The target is the putative ribosomal N-acetyltransferase YdaF from Aneurinibacillus soli.

Target sequence: MLKETSELVGSCGYNNWIKEEGHRGEIGYDLGKEYWGQGIAAEVLEAMLDYGFTEMKLNRVEALVEPENIASIKMLKRIGFQKEGLLRDYQFVKGKFIDLEMHSLLKRDRMIQDTK

Starting minibinder sequence: DLLEYIFQLFLVLTAVRRGSISPEEAKRAFREIAERMEEEMRERLGEEYSEELREAFKREIREMDEALDAEDYDDLAEFARRLLRFVIRFELAR

Folding the sequences together gives this model.
């Protein structure tokens, strides 16, 4: 839908938002290569988390990442996500089923660093 | 999806603030996002898309466009946060 913008900067957002029954969301991002090396991906993800935990009232944020996407996994770990496991044949992409790793971050995990 | 458009807006704002895209590229991207957001709101609300709501939305977009022209990225971030709060309230009202 945002064809020109996506070609320019990529895309990001919440792929799923479970409101009152879960208070959780799944983030997704597909950013161009030149933006990874400049910290743009991390800055955008931090903003998405901030709004998710405050304005969207989430308790849990999930990220599904291909095991081979080392850059994304390192960024998620640096931000504080925890790996929960490997989901086998979780997604059908380009004629293949692929595995995805489940990573999560809880609201309380971000608030721990503010504990006196 | 309105939430997707708002986070895409934050991505564009981050990119232009960092110098990864030009102000002119950001303006084109912003206008595409704004057009899609209004289109989706009109589709989802139909007759409930009131003139009052339309004018409020247009006012926010105008202020963001003016801040882009002035390259005032602090004001842009603040306008984006207000629009995000509006969208979140809209999505939660369902």
């Amino acid at each position: 839908m945002l064809k020109e913008t996506s070609e320019l900067v990529g895309s990001c957002g919440y792929n799923n938002w479970i409101k009152e029954e879960g208070h959780r969301g799944e983030i997704g991002y597909d950013l161009g290569k030149e933006y990874w090396g400049q910290g743009i991906a991390a800055e955008v993800l931090e903003a998405m988390l901030d709004y998710g935990f405050t304005e969207m009232k989430l308790n849990r944020v999930e990220a599904l990442v291909e095991p081979e996407n080392i850059a994304s996994i390192k960024m998620l770990k640096r931000i504080g996500f925890q790996k929960e496991g490997l989901l086998r044949d979780y997604q059908f992409v380009k004629g293949k089923f692929i595995d995805l790793e489940m990573h999560s971050l809880l609201k309380r995990d971000r608030m721990i660093q503010d504990t006196k | 999806d309105l939430l997707e458009y708002i986070f895409q807006l934050f991505l564009v704002l981050t990119a232009v603030r960092r110098g990864s895209i030009s102000p002119e590229e950001a303006k084109r991207a912003f206008r595409e996002i704004a057009e899609r957001m209004e289109e989706e709101m009109r589709e989802r609300l139909g007759e409930e898309y009131s003139e009052e709501l339309r004018e409020a939305f247009k006012r926010e977009i105008r202020e963001m466009d003016e801040a882009l022209d002035a390259e005032d990225y602090d004001d842009l971030a603040e306008f984006a946060r207000r629009l995000l709060r509006f969208v979140i309230r809209f999505e939660l009202a369902r």

Every structure and every judgement about binding here comes from prediction rather than measurement.

## Position 7

What happens on changing the binder's phenylalanine 7 to leucine? The design ranks far lower than the starting sequence, which serves as the reference until something outranks it. From helix 1, Phe7 lies against target Cys12, Gly13, Tyr14, Met48 and Tyr51. With leucine the binder cannot be placed reliably, suggesting that this patch needs the broad aromatic ring.

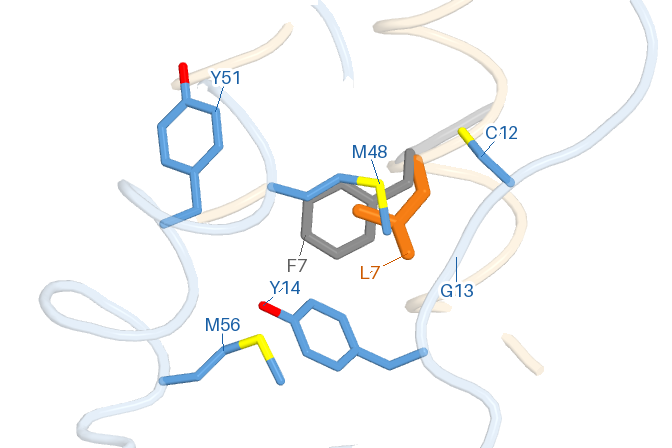
Phenylalanine 7 (gray) to leucine (orange), overlaid on the reference pose, with target residues including Tyr14, Met48 and Tyr51 in blue. Only one of the repeated predictions is pictured each time, with dashes for its possible hydrogen bonds; the text follows the consensus of the predictions, so the two can differ.

## Position 21

How does isoleucine 21 to asparagine, in the loop after helix 1, fare? It is predicted to be very harmful. Ile21 covers target Leu8 and Val9, and no dependable complex emerges with asparagine. A polar amide is probably a poor partner for these nonpolar side chains.

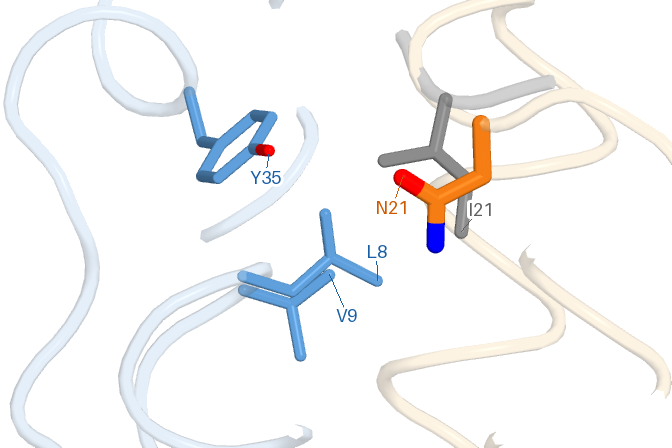
Isoleucine 21 to asparagine, overlaid on the reference pose beside target Leu8, Val9 and Tyr35.

## Position 20

What about serine 20 to leucine, in the same loop? The ranking hardly moves. Leucine keeps the contact with target Tyr35 and trades a hydrogen bond to Gln38 for packing against Ile40. Binder Arg18 also loses its bond to the target's Gln38 backbone, and binder Thr14 its contact with target Glu43. Gains and losses may cancel, and serine stays.

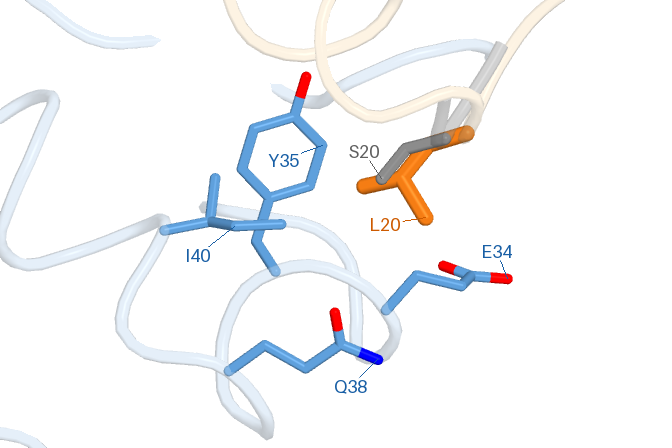
Serine 20 to leucine near target Tyr35, Gln38 and Ile40.

## Positions 10, 12 and 84

What follows from combining phenylalanine 10 to leucine, valine 12 to arginine and leucine 84 to asparagine? This design ranks far lower. In the reference, Phe10 on helix 1 and Leu84 on helix 4 both meet target Tyr51, while Val12 grazes target Thr5 and Val9. The variant has no trustworthy pose. Poorer packing around the tyrosine or the bulky new charge could be responsible, but the effects cannot be separated.

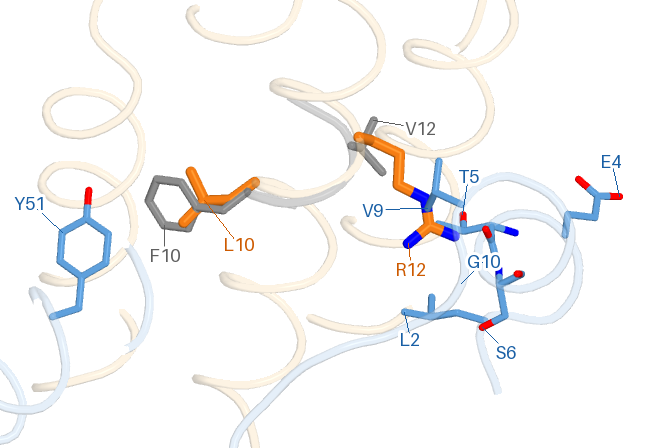
Valine 12 to arginine and phenylalanine 10 to leucine, overlaid on the reference pose near target Thr5, Val9 and Tyr51.

## Position 20 again

How does serine 20 to threonine compare? It is predicted to be harmless, with no gain to carry forward. Threonine also has a hydroxyl, and it preserves both the packing on target Tyr35 and the hydrogen bond to Gln38.

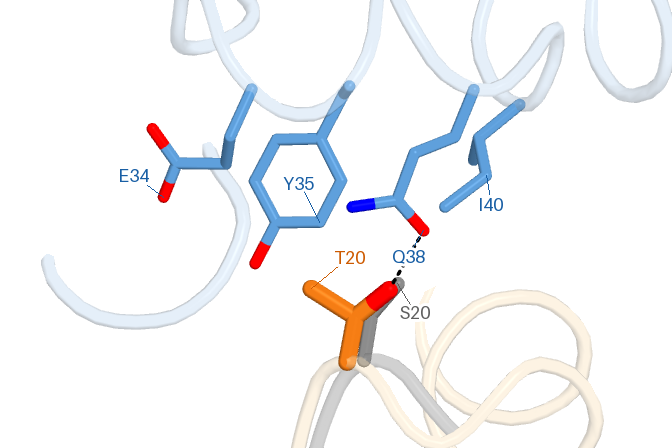
Serine 20 to threonine beside target Tyr35 and Gln38.

## Position 36

What does arginine 36 to serine do on helix 2? The design ranks about level, so the reference stands. Arginine bonds to the backbone of target Met1 and rests on Leu2, whereas serine scarcely reaches either. These arginine contacts appear dispensable.

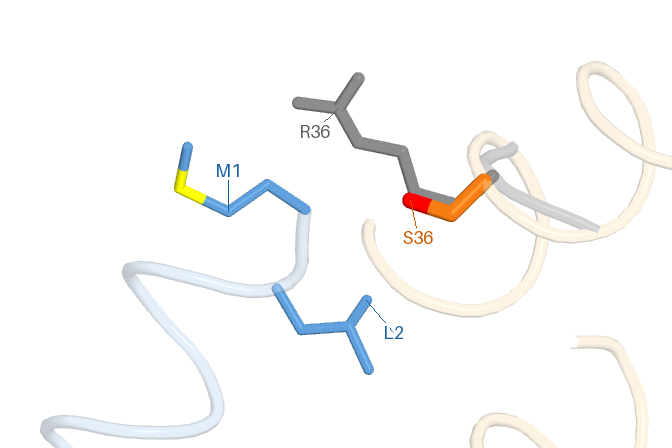
Arginine 36 to serine beside target Met1 and Leu2.

## Positions 7, 11 and 21

Where do phenylalanine 7 to methionine, leucine 11 to tyrosine and isoleucine 21 to tyrosine leave the design? It ranks far below the reference, with no reliable placement on the target. All three original residues make hydrophobic contacts, with Leu11 nestled among target Val9, Ser11, Cys12, Leu31 and Val44. Tyrosine may be too large there, although either other substitution could also explain the fall.

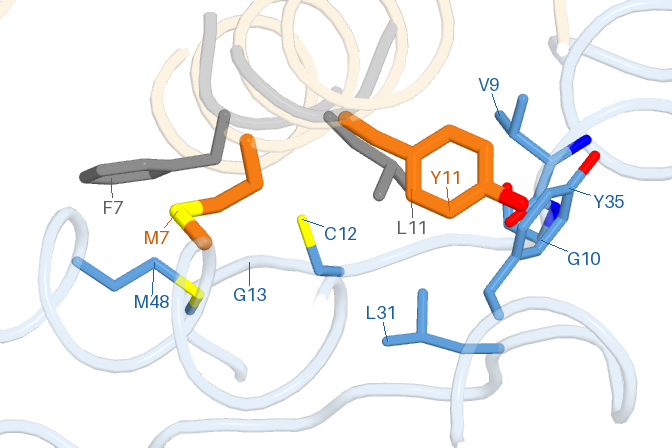
Phenylalanine 7 to methionine and leucine 11 to tyrosine, overlaid on the reference pose near target Val9, Cys12, Leu31 and Met48.

## Position 14

What is the effect of threonine 14 to valine, on helix 1? It is predicted to be helpful, and this design becomes the reference. Valine retains the contacts with target Glu43 and Val44 and adds Ile40. Replacing a hydroxyl with a methyl keeps the branched shape and probably suits the nonpolar neighbors better.

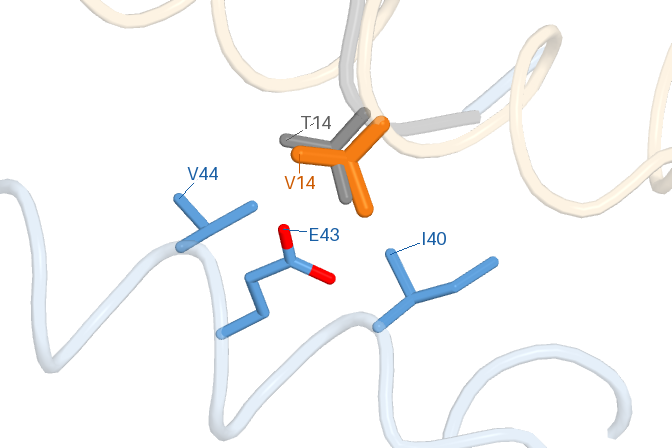
Threonine 14 to valine against target Ile40, Glu43 and Val44.

## Position 4

How does the binder respond to changing glutamate 4 to asparagine, early in helix 1? It ranks higher, and Asn4 is kept. Glutamate only brushes target Cys12, while asparagine lies against Gly13 and hydrogen bonds to the Tyr14 backbone. A short neutral amide seems to suit this strand, even though binder Gln8 loses a contact with target Thr5.

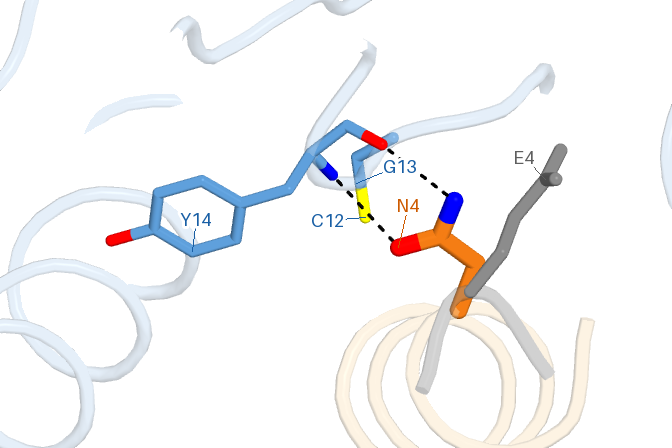
Glutamate 4 to asparagine beside target Cys12, Gly13 and Tyr14.

## Position 94

What comes of arginine 94 to asparagine, at the binder's C-terminus? The ranking is essentially unchanged, and arginine stays. Neither side chain makes a lasting contact with the target.

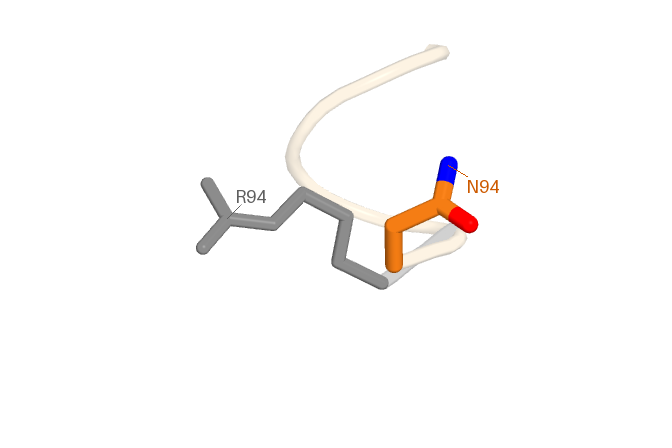
Arginine 94 to asparagine, with no target residue close enough to draw.

## Positions 15, 20 and 36

How do alanine 15 to isoleucine, serine 20 to leucine and arginine 36 to glutamate fare together? The combination ranks higher and becomes the reference. On helix 1, Ile15 packs against target Val9, Tyr35 and Ile40, a patch that alanine hardly reaches. Leu20 stays on target Tyr35 without serine's bond to Gln38. Glu36 keeps the contact with target Leu2 and adds packing and a backbone hydrogen bond with Met1.

Elsewhere, binder Arg17 loses its salt bridge to target Glu43, and binder Arg18 and Ile21 lose contact with target Gly39 and Val9, respectively. Filling the hydrophobic patch with Ile15 is a plausible source of the gain, especially as Leu20 alone makes little difference in an earlier design, but neither Ile15 nor Glu36 is tested separately.

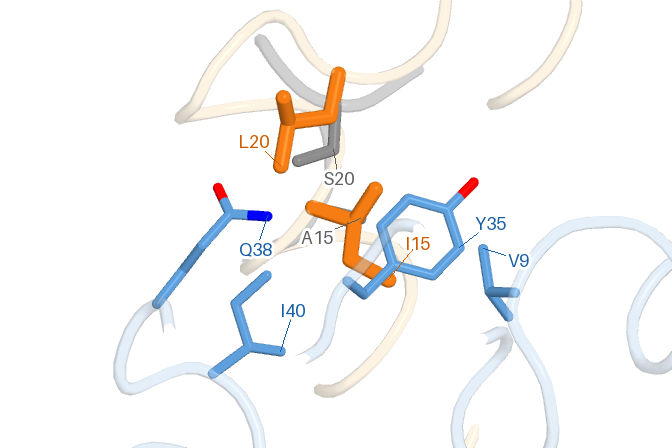
Serine 20 to leucine and alanine 15 to isoleucine near target Val9, Tyr35, Gln38 and Ile40.

## Position 8

What does glutamine 8 to histidine bring to helix 1? It is predicted to be harmless but no better, and is not kept. Histidine holds the contacts with target Leu2 and Ser11 and the bond to the Cys12 backbone, while losing the bond to Gly10. New packing on Cys12, and between binder Val12 and target Val9, may compensate.

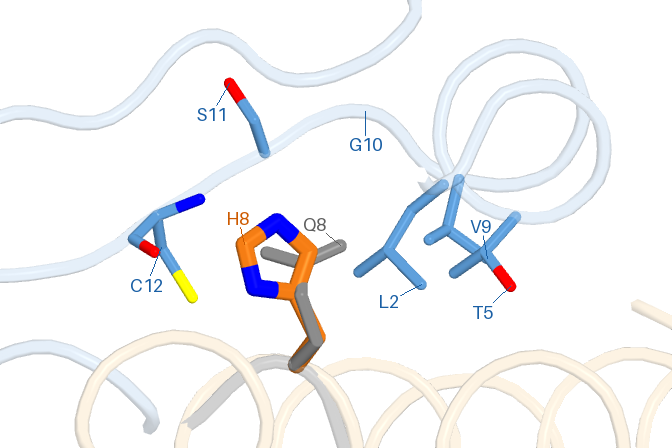
Glutamine 8 to histidine near target Leu2, Gly10, Ser11 and Cys12.

## Positions 12, 84 and 88

What results from valine 12 to isoleucine, leucine 84 to glycine and isoleucine 88 to glycine? Together they are predicted to be harmful. Ile12 settles against target Thr5 and Val9, and binder Leu3 and Phe7 pick up target Tyr51. On helix 4, however, side-chain packing across target Tyr51, Glu55 and Met56 gives way to backbone bonds to Tyr51. That loss, or glycine's tendency to loosen helices, may outweigh the gains.

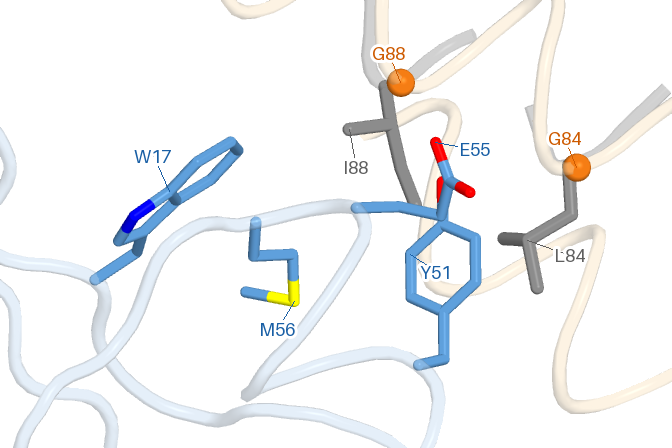
Isoleucine 88 to glycine and leucine 84 to glycine near target Tyr51, Glu55 and Met56.

## Position 81

And arginine 81 to phenylalanine, also on helix 4? The design ranks lower. Phenylalanine packs against target Tyr51, which arginine only skims in the reference, and binder Ala29 gains a backbone bond to target Thr5. These added contacts do not explain the decline.

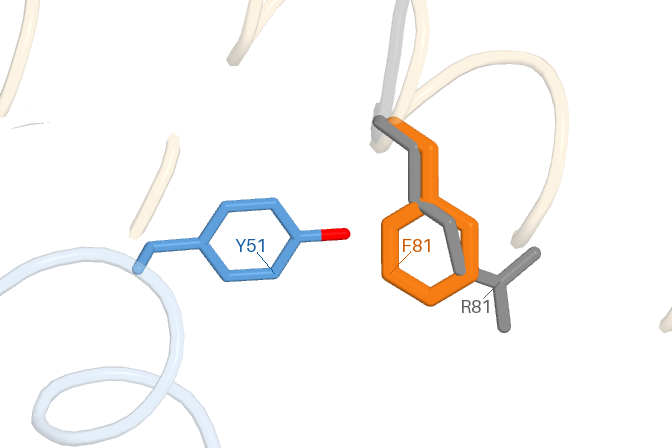
Arginine 81 to phenylalanine beside target Tyr51.

## Positions 11, 36 and 84

How does a design with leucine 11 to valine, glutamate 36 to tyrosine and leucine 84 to phenylalanine compare? It ranks below the reference. Val11 no longer reaches target Ser11 or Leu31, while Tyr36 makes the same contacts as glutamate. Phe84 extends onto target Glu55 and Met56, and binder Ile88 exchanges target Tyr51 for Trp17. An underfilled pocket around binder position 11 is one possible cause, though no substitution is isolated.

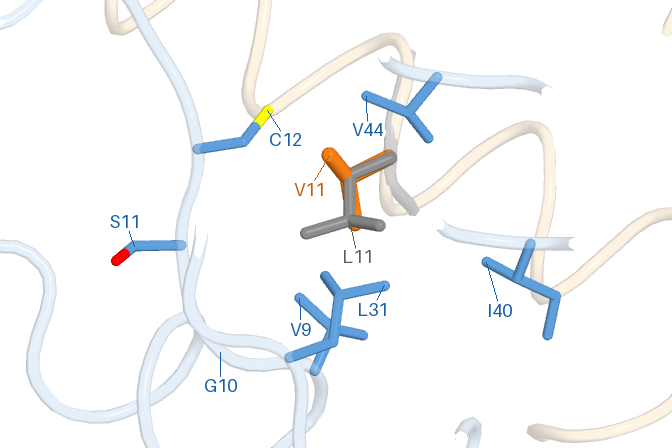
Leucine 11 to valine among target Val9, Ser11, Cys12, Leu31 and Val44.

## Position 91

What happens with glutamate 91 to arginine, late in helix 4? The substitution is predicted to be harmful. Glutamate rests on target Trp17 and forms a salt bridge and a backbone bond with Lys19. Arginine holds none of these, perhaps because the lysine repels it. Binder Leu92 also loses target Trp17 and Lys57, and new contacts from binder Phe7, Gln8 and Ala93 apparently fail to compensate.

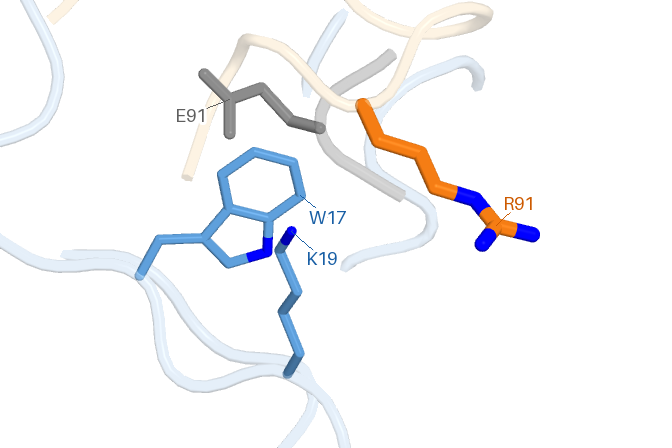
Glutamate 91 to arginine near target Trp17 and Lys19.

## Position 3

Where does leucine 3 to phenylalanine, on helix 1, place the design? It ranks far lower. The ring keeps leucine's contacts with target Trp17 and Met56 and adds Tyr14. Other contacts shift: binder Phe7 leaves target Gly13 and gains Tyr51 and Met56, while binder Ile88 and Leu92 lose target Tyr51 and Lys57, respectively. Crowding is possible, but the contacts do not clearly explain so large a drop.

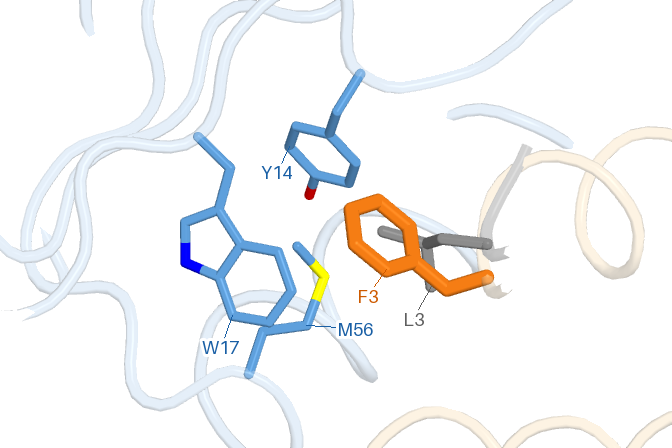
Leucine 3 to phenylalanine beside target Tyr14, Trp17 and Met56.

## Position 94 again

What about arginine 94 to serine? It is predicted to be harmless, and the reference is unchanged. Serine likewise finds no stable partner on the target, and a new backbone bond from binder Ala29 to target Thr5 brings no evident benefit.

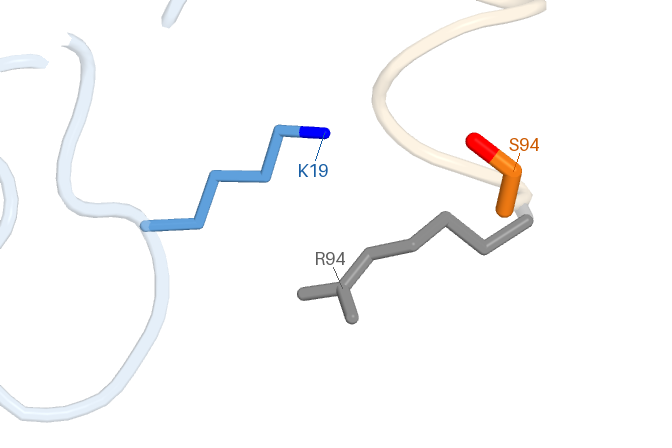
Arginine 94 to serine near target Lys19.

## What the predictions favor

The best design overall: DLLNYIFQLFLVLVIVRRGLISPEEAKRAFREIAEEMEEEMRERLGEEYSEELREAFKREIREMDEALDAEDYDDLAEFARRLLRFVIRFELAR

It carries glutamate 4 to asparagine, threonine 14 to valine, alanine 15 to isoleucine, serine 20 to leucine and arginine 36 to glutamate. It ranks far higher than the start, with a confidently predicted interface.

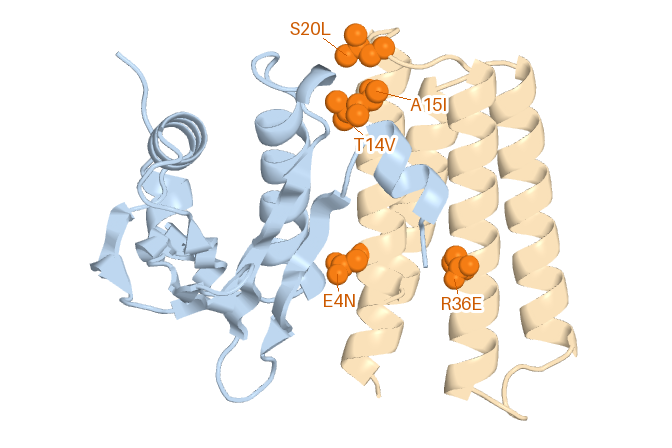
The whole final complex, with the target pale blue, the binder pale orange and side chains that differ from the start as orange spheres.

The predictions favor a closely fitted hydrophobic face on the binder's first helix: Leu3 against target Trp17 and Met56, aromatic Phe7 over target Tyr14 and Met48, and Val14 against target Ile40 and Val44. Leu11 and Ile15 appear to complete this face, though their evidence comes from combined substitutions. In the following loop, nonpolar Ile21 is favored beside target Leu8.

Around this core, the favored polar residues have specific partners: the amide of binder Asn4 meets the target's Tyr14 backbone, and acidic Glu91 pairs with target Lys19. Binder Leu84 and Ile88 are probably best kept aliphatic near target Tyr51, while binder positions 8, 20, 36 and 94 tolerate the single substitutions tried.

The predictions argue against leucine at binder position 7, a polar amide at 21, a positive charge at 91, phenylalanine at 3 or 81 and, less certainly, glycines in helix 4. Extra contacts alone do not ensure a higher rank.